Side-chain changes in a nanobody designed against an Amycolatopsis xylanica anti-anti-sigma factor

The surface that the nanobody covers on this anti-anti-sigma factor consists of a strand near the N-terminus, an adjacent helix and nearby loops. All structures and binding outcomes described here are computed, not measured. Both chains are numbered sequentially, without an antibody numbering scheme.

Target sequence: MDFTMTKTEQAGIEVLTVIGDIDALSVTEFAEIVSAAVESTCDRPVKAFVLDMNSVSFCSVGGLDVLLTAQRKARSAGVHMAVTAGTPVMDRVLTLADPARTVAAYSDREHAVRQCALTTSMV

Starting nanobody sequence: EVQLVESGGGLVQAGDSLRLSCTASGRTSSIFLTAWFRQAPGKEREFVSVINSFTRRTDYADSVRGRFSISADSAKNTVYLQMNSLKPEDTAVYYCAVNVIYRYGGLSDEERYDHWGQGTQVTVSS

In silico complex, binder last:
């Protein structure tokens, strides 16, 4: 049930699409990839990326901590990280774990990409 | 949509160095891992080295650790395998392989790689 990930580009915005489960066995690799995405985006002309999690079927507490940690890192680096969380799995876990809504979450990829484009053009 | 071109193989003497290149074209921004595998005559293909072009982490088979070095030049979409202190046992066809779908799991598993080059011959004479 391990996660897979692909990288694509939509409207100049890098999109990392995650499919499957983020659990205790896979969370370290997930953390490394998301951290690398923040660092890589720092070097890009557009300082935003989308983490598309609408195909995640399970996300452990450790996986949620990765998202919160990555958000803090992104903020410190001037990078906008947009997360899709339009599924019951992701919406519920982010609502409970991130009540302050520090992670910029959207229901679908198209909305997240559009907001990334708007956010970076204002900087 | 990714195509791979290997180069740099040849005949050398034991103790020599050789540098292999793997140049990718097409949707190269989708690549996570680039790996080298090798197959000696009469043997199964075996893992040699891998680089994650996204996290920049590297790994090596024990038989080459300390002698081989993998690196990437993202501007040229090229991954290099620097092979130092070559031994006759390093004689093999060397294959470059990449994935564009990252899967959790062992990096040495051939099934993780979606695209393969045609191979380049390395022969190390004693």
């Amino acid at each position: 049930m391990d996660f897979t990930m692909t990288k694509t580009e939509q409207a100049g915005i890098e999109v990392l699409t995650v499919i499957g489960d983020i659990d205790a066995l896979s969370v370290t690799e997930f953390a490394e990839i998301v951290s690398a995405a923040v660092e890589s985006t720092c070097d890009r002309p557009v300082k935003a990326f989308v983490l598309d999690m609408n195909s995640v079927s399970f996300c452990s507490v450790g996986g949620l901590d990765v998202l919160l940690t990555a958000q803090r890192k992104a903020r410190s680096a001037g990078v906008h990280m947009a997360v899709t969380a339009g599924t019951p799995v992701m919406d519920r876990v982010l609502t409970l774990a991130d009540p302050a809504r520090t992670v910029a979450a959207y229901s679908d990829r198209e909305h997240a990409v559009r907001q990334c484009a708007l956010t970076t053009s204002m900087v | 949509e990714v195509q791979l071109v290997e180069s740099g193989g040849g005949l050398v003497q034991a103790g020599d160095s050789l540098r292999l290149s793997c140049t990718a074209s097409g949707r190269t921004s989708s690549i996570f891992l680039t790996a080298w595998f090798r197959q000696a005559p009469g043997k199964e293909r075996e893992f040699v080295s891998v680089i994650n072009s996204f996290t920049r982490r590297t790994d090596y088979a024990d038989s080459v650790r300390g002698r081989f070095s993998i690196s990437a030049d993202s501007a040229k979409n090229t991954v290099y395998l620097q092979m130092n202190s070559l031994k006759p046992e390093d004689t093999a066809v060397y294959y470059c392989a990449v994935n564009v779908i990252y899967r959790y799991g062992g990096l040495s598993d051939e099934e993780r790689y979606d695209h393969w080059g045609q191979g380049t011959q390395v022969t190390v004479s004693s």

Initially, the binder's CDR1 meets target Lys7, CDR2 covers the helix around Ala36, and CDR3 runs alongside Phe3 to Thr6. Every change is made in the binder, and each candidate is compared with the baseline, the leading design at that point.

Following Phe54Tyr + Thr55Ser in CDR2, predicted binding is reduced, and the complex cannot be modelled reliably. Phe54 lies against target Lys7, Leu16, Ile33, Ala36 and Ala37, and Thr55 against Ala36. A hydroxyl may be poorly accommodated in this mostly nonpolar patch, although Thr55 loses a methyl group at the same time. The starting design remains the baseline.

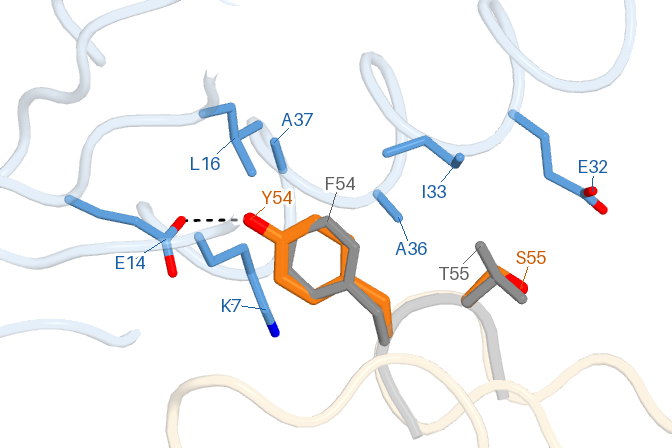
Phe54Tyr + Thr55Ser near target Lys7, Leu16, Ile33 and Ala36, with old side chains in gray, new ones in orange and target residues in blue. Dashes in these pictures mark polar contacts in a single prediction; the description keeps to bonds found in a majority of the models.

Predicted binding, given Phe54Leu + Tyr104Ile, rises. Leu54 retains only Ala36 among the ring's partners. In CDR3, Ile104 gives up the tyrosine's hydrogen bonds to the backbones of target Phe3 and Leu25, and rests against Asp2, Phe3, Ser26 and Glu29. Binder Ser30 also loses its hydrogen bond to Lys7. Aliphatic side chains may fit these sites more easily, but the contacts do not explain the gain. Both changes enter the baseline.

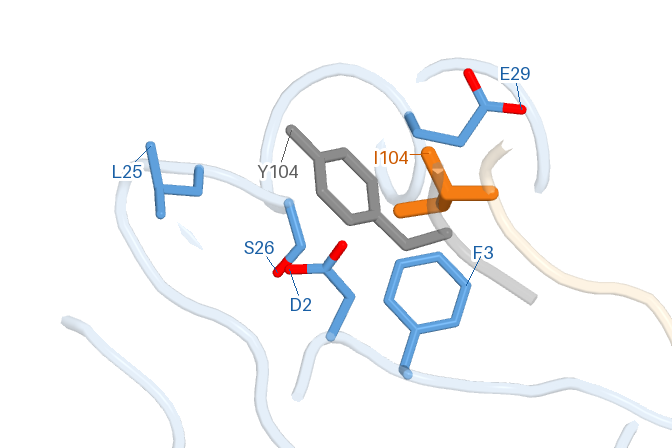
Tyr104Ile beside target Asp2, Phe3, Leu25, Ser26 and Glu29.

Computationally, the candidate carrying Leu54Pro + Ile104Val binds less favorably than the baseline. Pro54 only grazes target Lys7 and Ala36, and Val104 no longer reaches Ser26. Although binder Ser30 recovers its hydrogen bond, the shorter side chains probably leave too little nonpolar contact, and proline may also constrain CDR2. Neither change is kept.

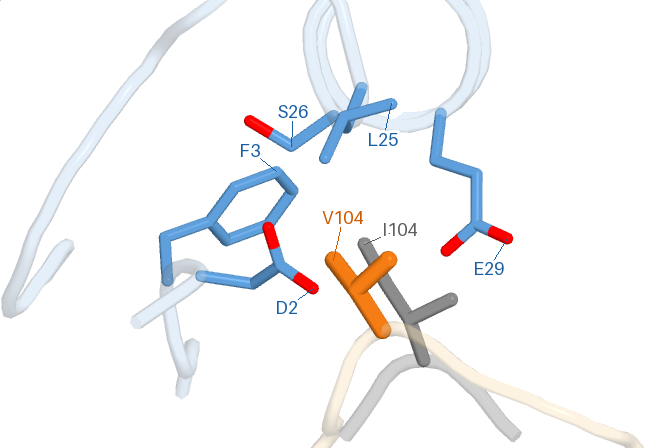
Ile104Val beside target Asp2, Phe3, Ser26 and Glu29.

Following Phe32Arg + Tyr102Ile, predicted binding is sharply reduced, and no dependable binding mode emerges. Phe32 in CDR1 covers target Met5, Thr6 and Lys7. Tyr102 in CDR3 pairs its backbone with Met5, lays its ring against Met5, Glu29 and Ile33, and hydrogen-bonds to Glu29. Isoleucine lacks both ring and hydroxyl, while arginine brings positive charge toward Lys7. Either could be responsible, and the pair is discarded.

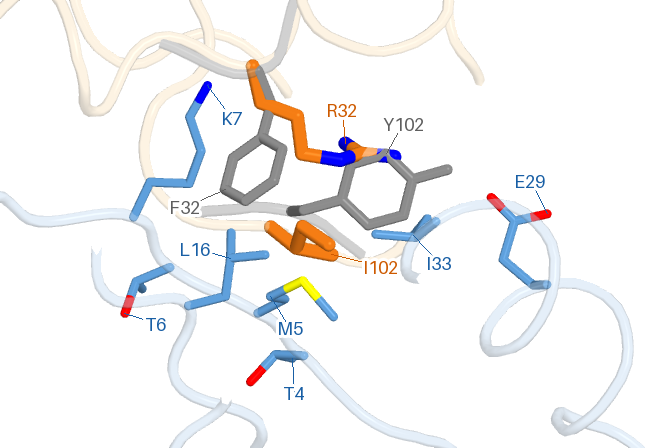
Phe32Arg + Tyr102Ile, overlaid on the baseline pose, near target Met5, Lys7, Glu29 and Ile33.

Modelled binding, given Ile101Tyr + Ile104Phe, drops steeply, leaving the nanobody's placement uncertain. In the baseline, Ile101 touches target Thr6 and Ile104 sits by Phe3. Position 104 held a ring in the starting design, so crowding by Tyr101 against the strand is a plausible cause, though an unproven one. Both isoleucines stay.

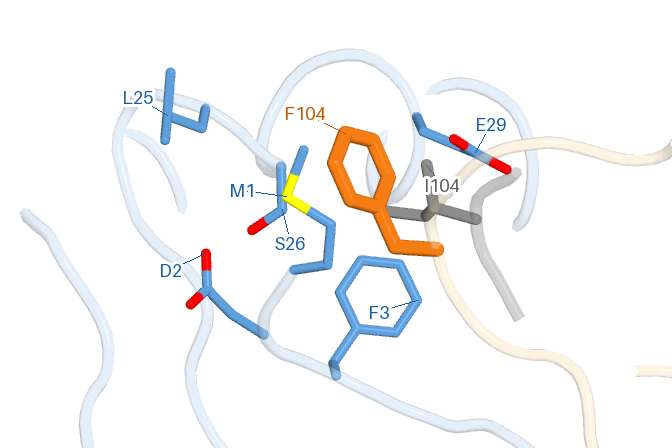
Ile104Phe near target Asp2, Phe3, Ser26 and Glu29.

Computationally, the candidate carrying Glu110Pro + Arg112Asn compares favorably with the baseline. Neither CDR3 position makes lasting contact with the target before or after, so direct interactions do not account for the gain. Proline may stiffen the loop, or the removal of these charges may alter how it settles. Both changes are carried forward.

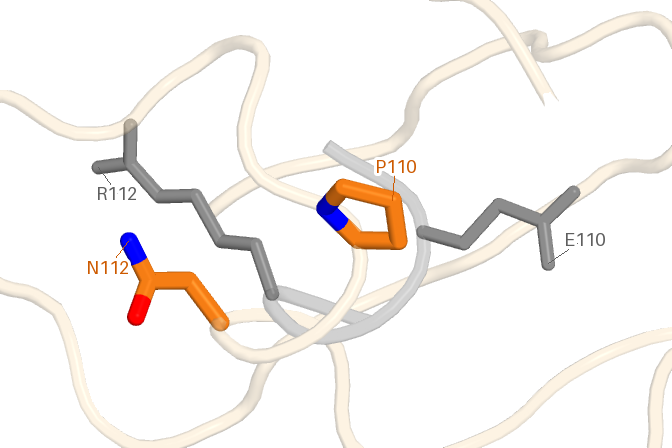
Glu110Pro + Arg112Asn, with no target residue close enough to be drawn.

Following Phe32Ile + Tyr102Asn, predicted binding is greatly reduced, and the complex is poorly defined. Isoleucine keeps position 32 nonpolar but offers less surface to target Met5, Thr6 and Lys7. Asparagine can form hydrogen bonds, yet is probably too short and polar to replace Tyr102 across Met5, Glu29 and Ile33. The baseline stands.

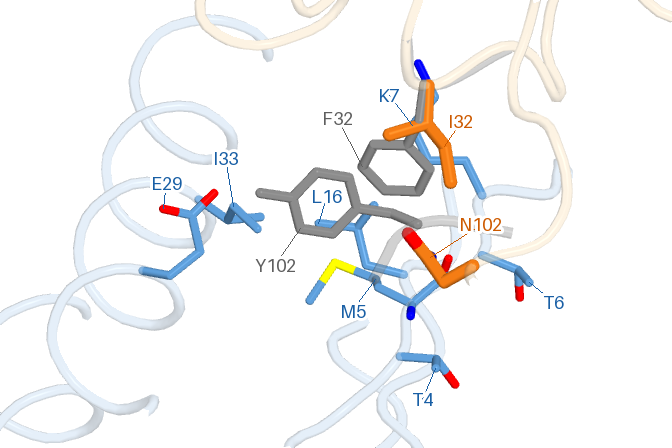
Phe32Ile + Tyr102Asn, overlaid on the baseline pose, near target Met5, Lys7, Glu29 and Ile33.

Expected binding, given Val100Gln + Ile104Tyr, falls markedly. Tyr104 regains its hydrogen bonds to the backbones of target Phe3 and Leu25, and binder Tyr102 adds contact with Phe3. Gln100, like the valine it replaces in CDR3, only skims Met5 and Thr6, and now brushes Lys7 too. These contacts leave the loss unexplained, though a polar side chain at 100 might unsettle the loop. The pair is set aside despite its added hydrogen bonds.

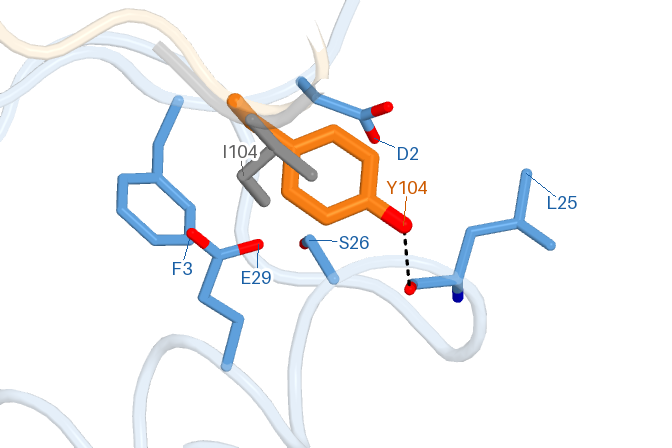
Ile104Tyr beside target Asp2, Phe3, Leu25, Ser26 and Glu29.

Computationally, the candidate carrying Leu54Glu + Tyr102Ser binds far less favorably than the baseline and has no reliable orientation. In the current baseline, Leu54 contacts target Leu16, Ala36 and Ala37, where a carboxylate would be costly to bury. Serine keeps a hydroxyl at 102 but presumably cannot span Met5, Glu29 and Ile33. Neither change is retained.

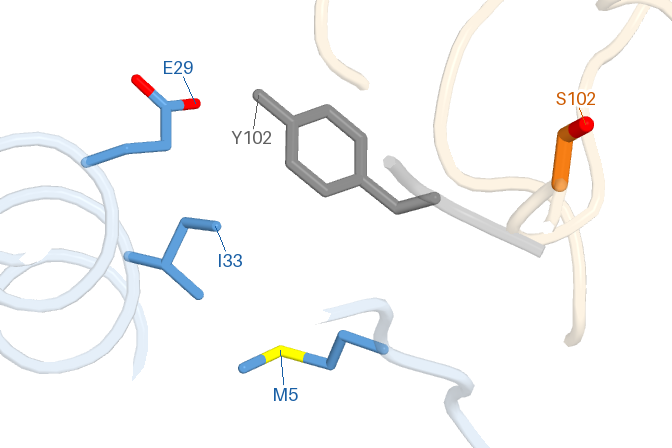
Tyr102Ser, overlaid on the baseline pose, near target Met5, Glu29 and Ile33.

Following Ser29Met + Phe32Tyr in CDR1, predicted binding is much reduced, with no trustworthy model of the complex. Ser29 by now makes only marginal contact with target Lys7, while Phe32 lies over Met5, Thr6 and Lys7. The longer methionine or the added hydroxyl may crowd this stretch of strand. The baseline is unchanged.

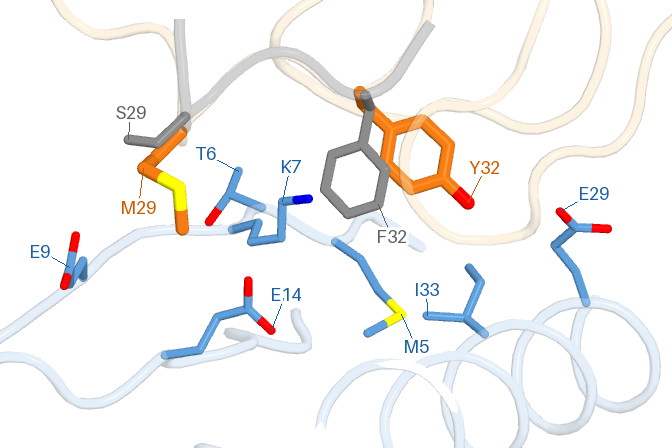
Ser29Met + Phe32Tyr near target Met5, Thr6, Lys7 and Glu9.

Predicted binding, given Val100Leu + Tyr102Arg, drops sharply, and the binding mode becomes uncertain. Leucine adds bulk where Val100 only skims target Met5 and Thr6. Arginine could in principle pair with Glu29, but its flexible, charged side chain is probably a poor substitute for a ring against Met5 and Ile33. Both changes are dropped.

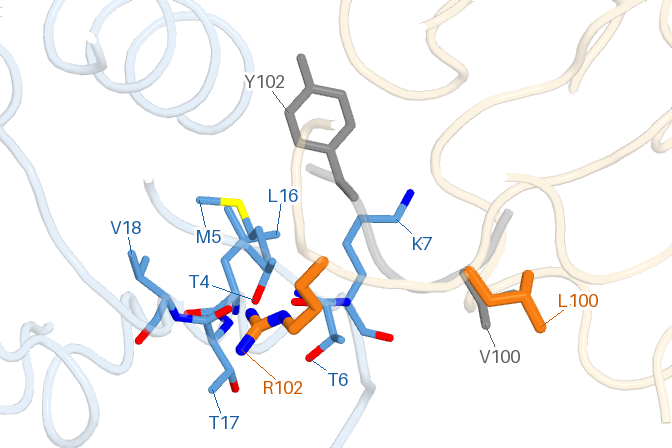
Val100Leu + Tyr102Arg, overlaid on the baseline pose, near target Met5, Thr6, Lys7 and Leu16.

Computationally, the candidate carrying Ser29Asn + Ser53Trp binds more favorably than the baseline. Asn29 keeps a light touch on target Lys7 and extends it to Glu9, a charged setting compatible with an amide. Trp53 in CDR2 loses the serine's faint contact with Lys7 and finds no lasting partner on the target, and binder Ile101 leaves Thr6. The contacts offer little explanation for the gain. This candidate becomes the baseline.

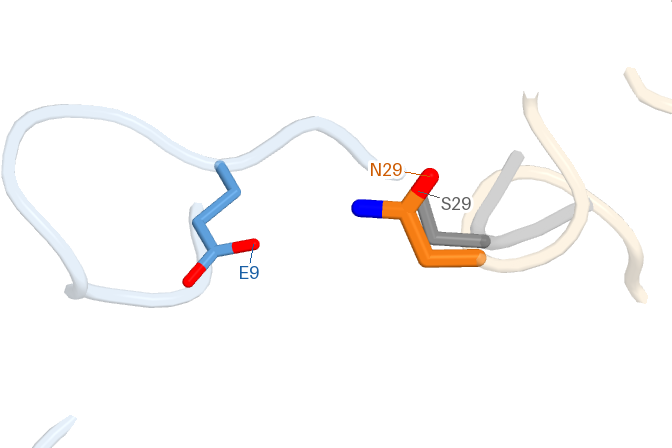
Ser29Asn beside target Glu9.

Following Phe32Val + Thr55Ser, predicted binding is enhanced. Val32 gives up the ring's coverage of the strand and merely brushes target Lys7, while Ser55 lightly touches Ile33 and Ala36. Binder Leu54 shifts from Ala36 to Lys7 and Ile33, and Ile101 returns to Thr6. Binder Ile31 loses its backbone hydrogen bond to Lys7, and Ile104 leaves Asp2. The smaller side chains may let the loops reseat. Phe32 is thus dispensable in this background, and Ser55 is tolerated, which casts suspicion on Tyr54 in the first candidate. Both changes are adopted.

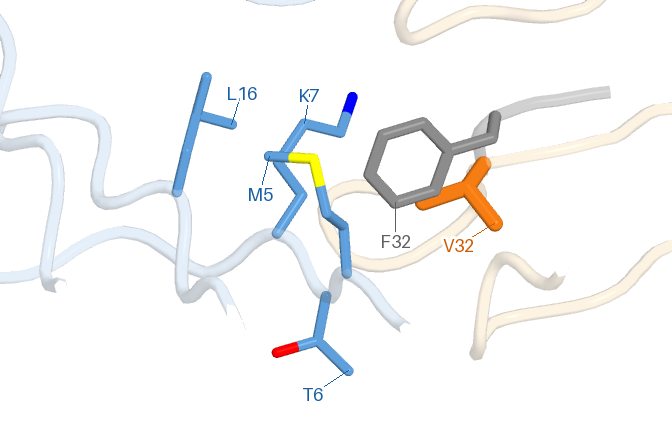
Phe32Val near target Met5, Thr6, Lys7 and Leu16.

Modelled binding, given Tyr102Val + Arg103Ser, drops steeply, and the nanobody cannot be placed with confidence. Valine lacks the tyrosine's reach toward target Glu29 and Ile33, and serine removes the long side chain that rests on Thr4. Shortening these neighbors together probably weakens the hold of CDR3 on the strand. The baseline is retained.

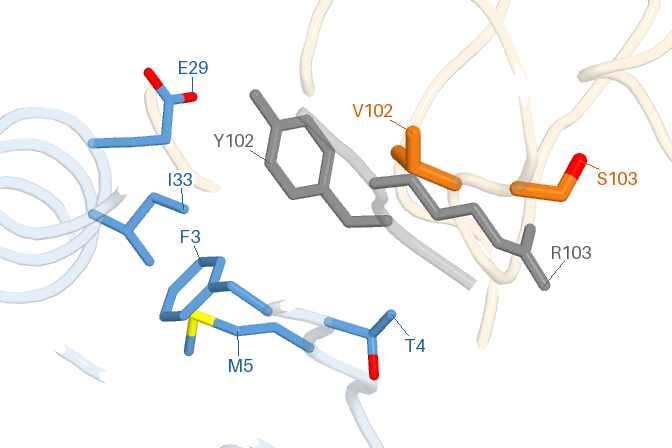
Tyr102Val + Arg103Ser, overlaid on the baseline pose, near target Thr4, Met5, Glu29 and Ile33.

Computationally, the candidate carrying Asn29Trp + Tyr102Asn compares very unfavorably with the baseline and yields no credible complex. Tryptophan introduces a large ring where Asn29 lightly meets target Lys7 and Glu9. Asn102 again removes the aromatic surface facing Met5 and Ile33, the likelier cause given the earlier replacements at this position. Neither change is kept.

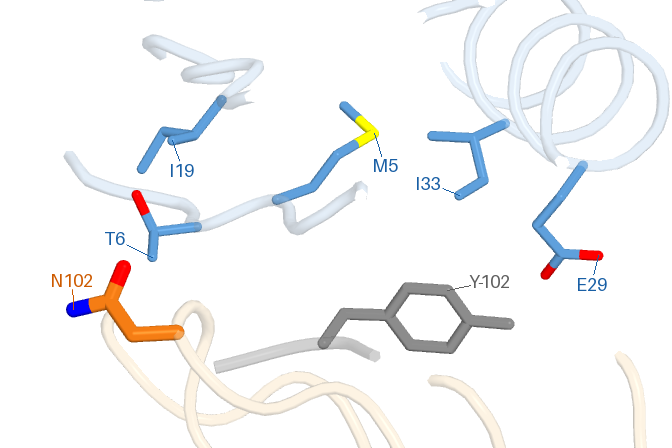
Tyr102Asn, overlaid on the baseline pose, near target Met5, Glu29 and Ile33.

The best design overall carries Ser29Asn + Phe32Val + Ser53Trp + Phe54Leu + Thr55Ser + Tyr104Ile + Glu110Pro + Arg112Asn. It is predicted to bind far better than the starting nanobody, and its interface is modelled with confidence.

Final nanobody sequence: EVQLVESGGGLVQAGDSLRLSCTASGRTNSIVLTAWFRQAPGKEREFVSVINWLSRRTDYADSVRGRFSISADSAKNTVYLQMNSLKPEDTAVYYCAVNVIYRIGGLSDPENYDHWGQGTQVTVSS

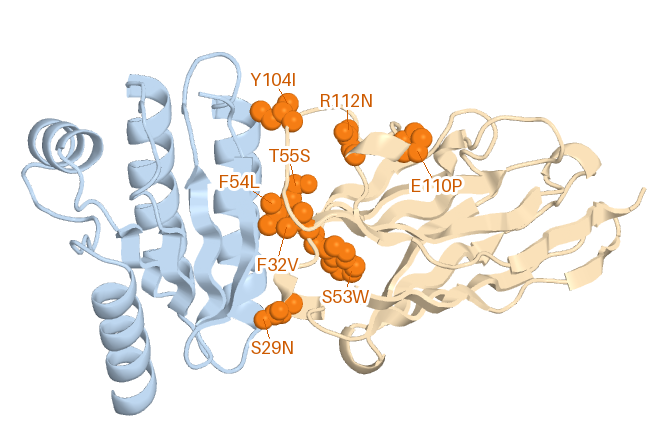
The final complex, with the target in pale blue, the binder in pale orange and side chains that differ from the start as orange spheres.

The predictions favor a binder whose CDR3 lies along the target's N-terminal strand, with Tyr102 pairing its backbone with Met5, covering Met5 and Ile33, and hydrogen-bonding to Glu29. Every candidate lacking this tyrosine fares far worse, although each also carries another change. Around it, binder Ile101 contacts Thr4 and Thr6, Arg103 rests on Thr4, and Ile104 meets Phe3, Ser26 and Glu29. In CDR2, the predictions favor a medium-sized nonpolar residue, Leu54, against Lys7 and Ile33. Binder Arg57 retains its salt bridge to target Glu32, while Arg56 lies near the like charge of target Arg44, an untested liability.

Compact residues at binder positions 29, 32 and 55 accompany predicted gains, as do Trp53, Pro110 and Asn112 outside the direct interface, but all arrive in pairs and none can be credited alone. With the same caveat, the predictions argue against replacing Tyr102, enlarging Val100 or Ile101, shortening Ile104, placing tyrosine, glutamate or proline at 54, and putting bulky residues at 29.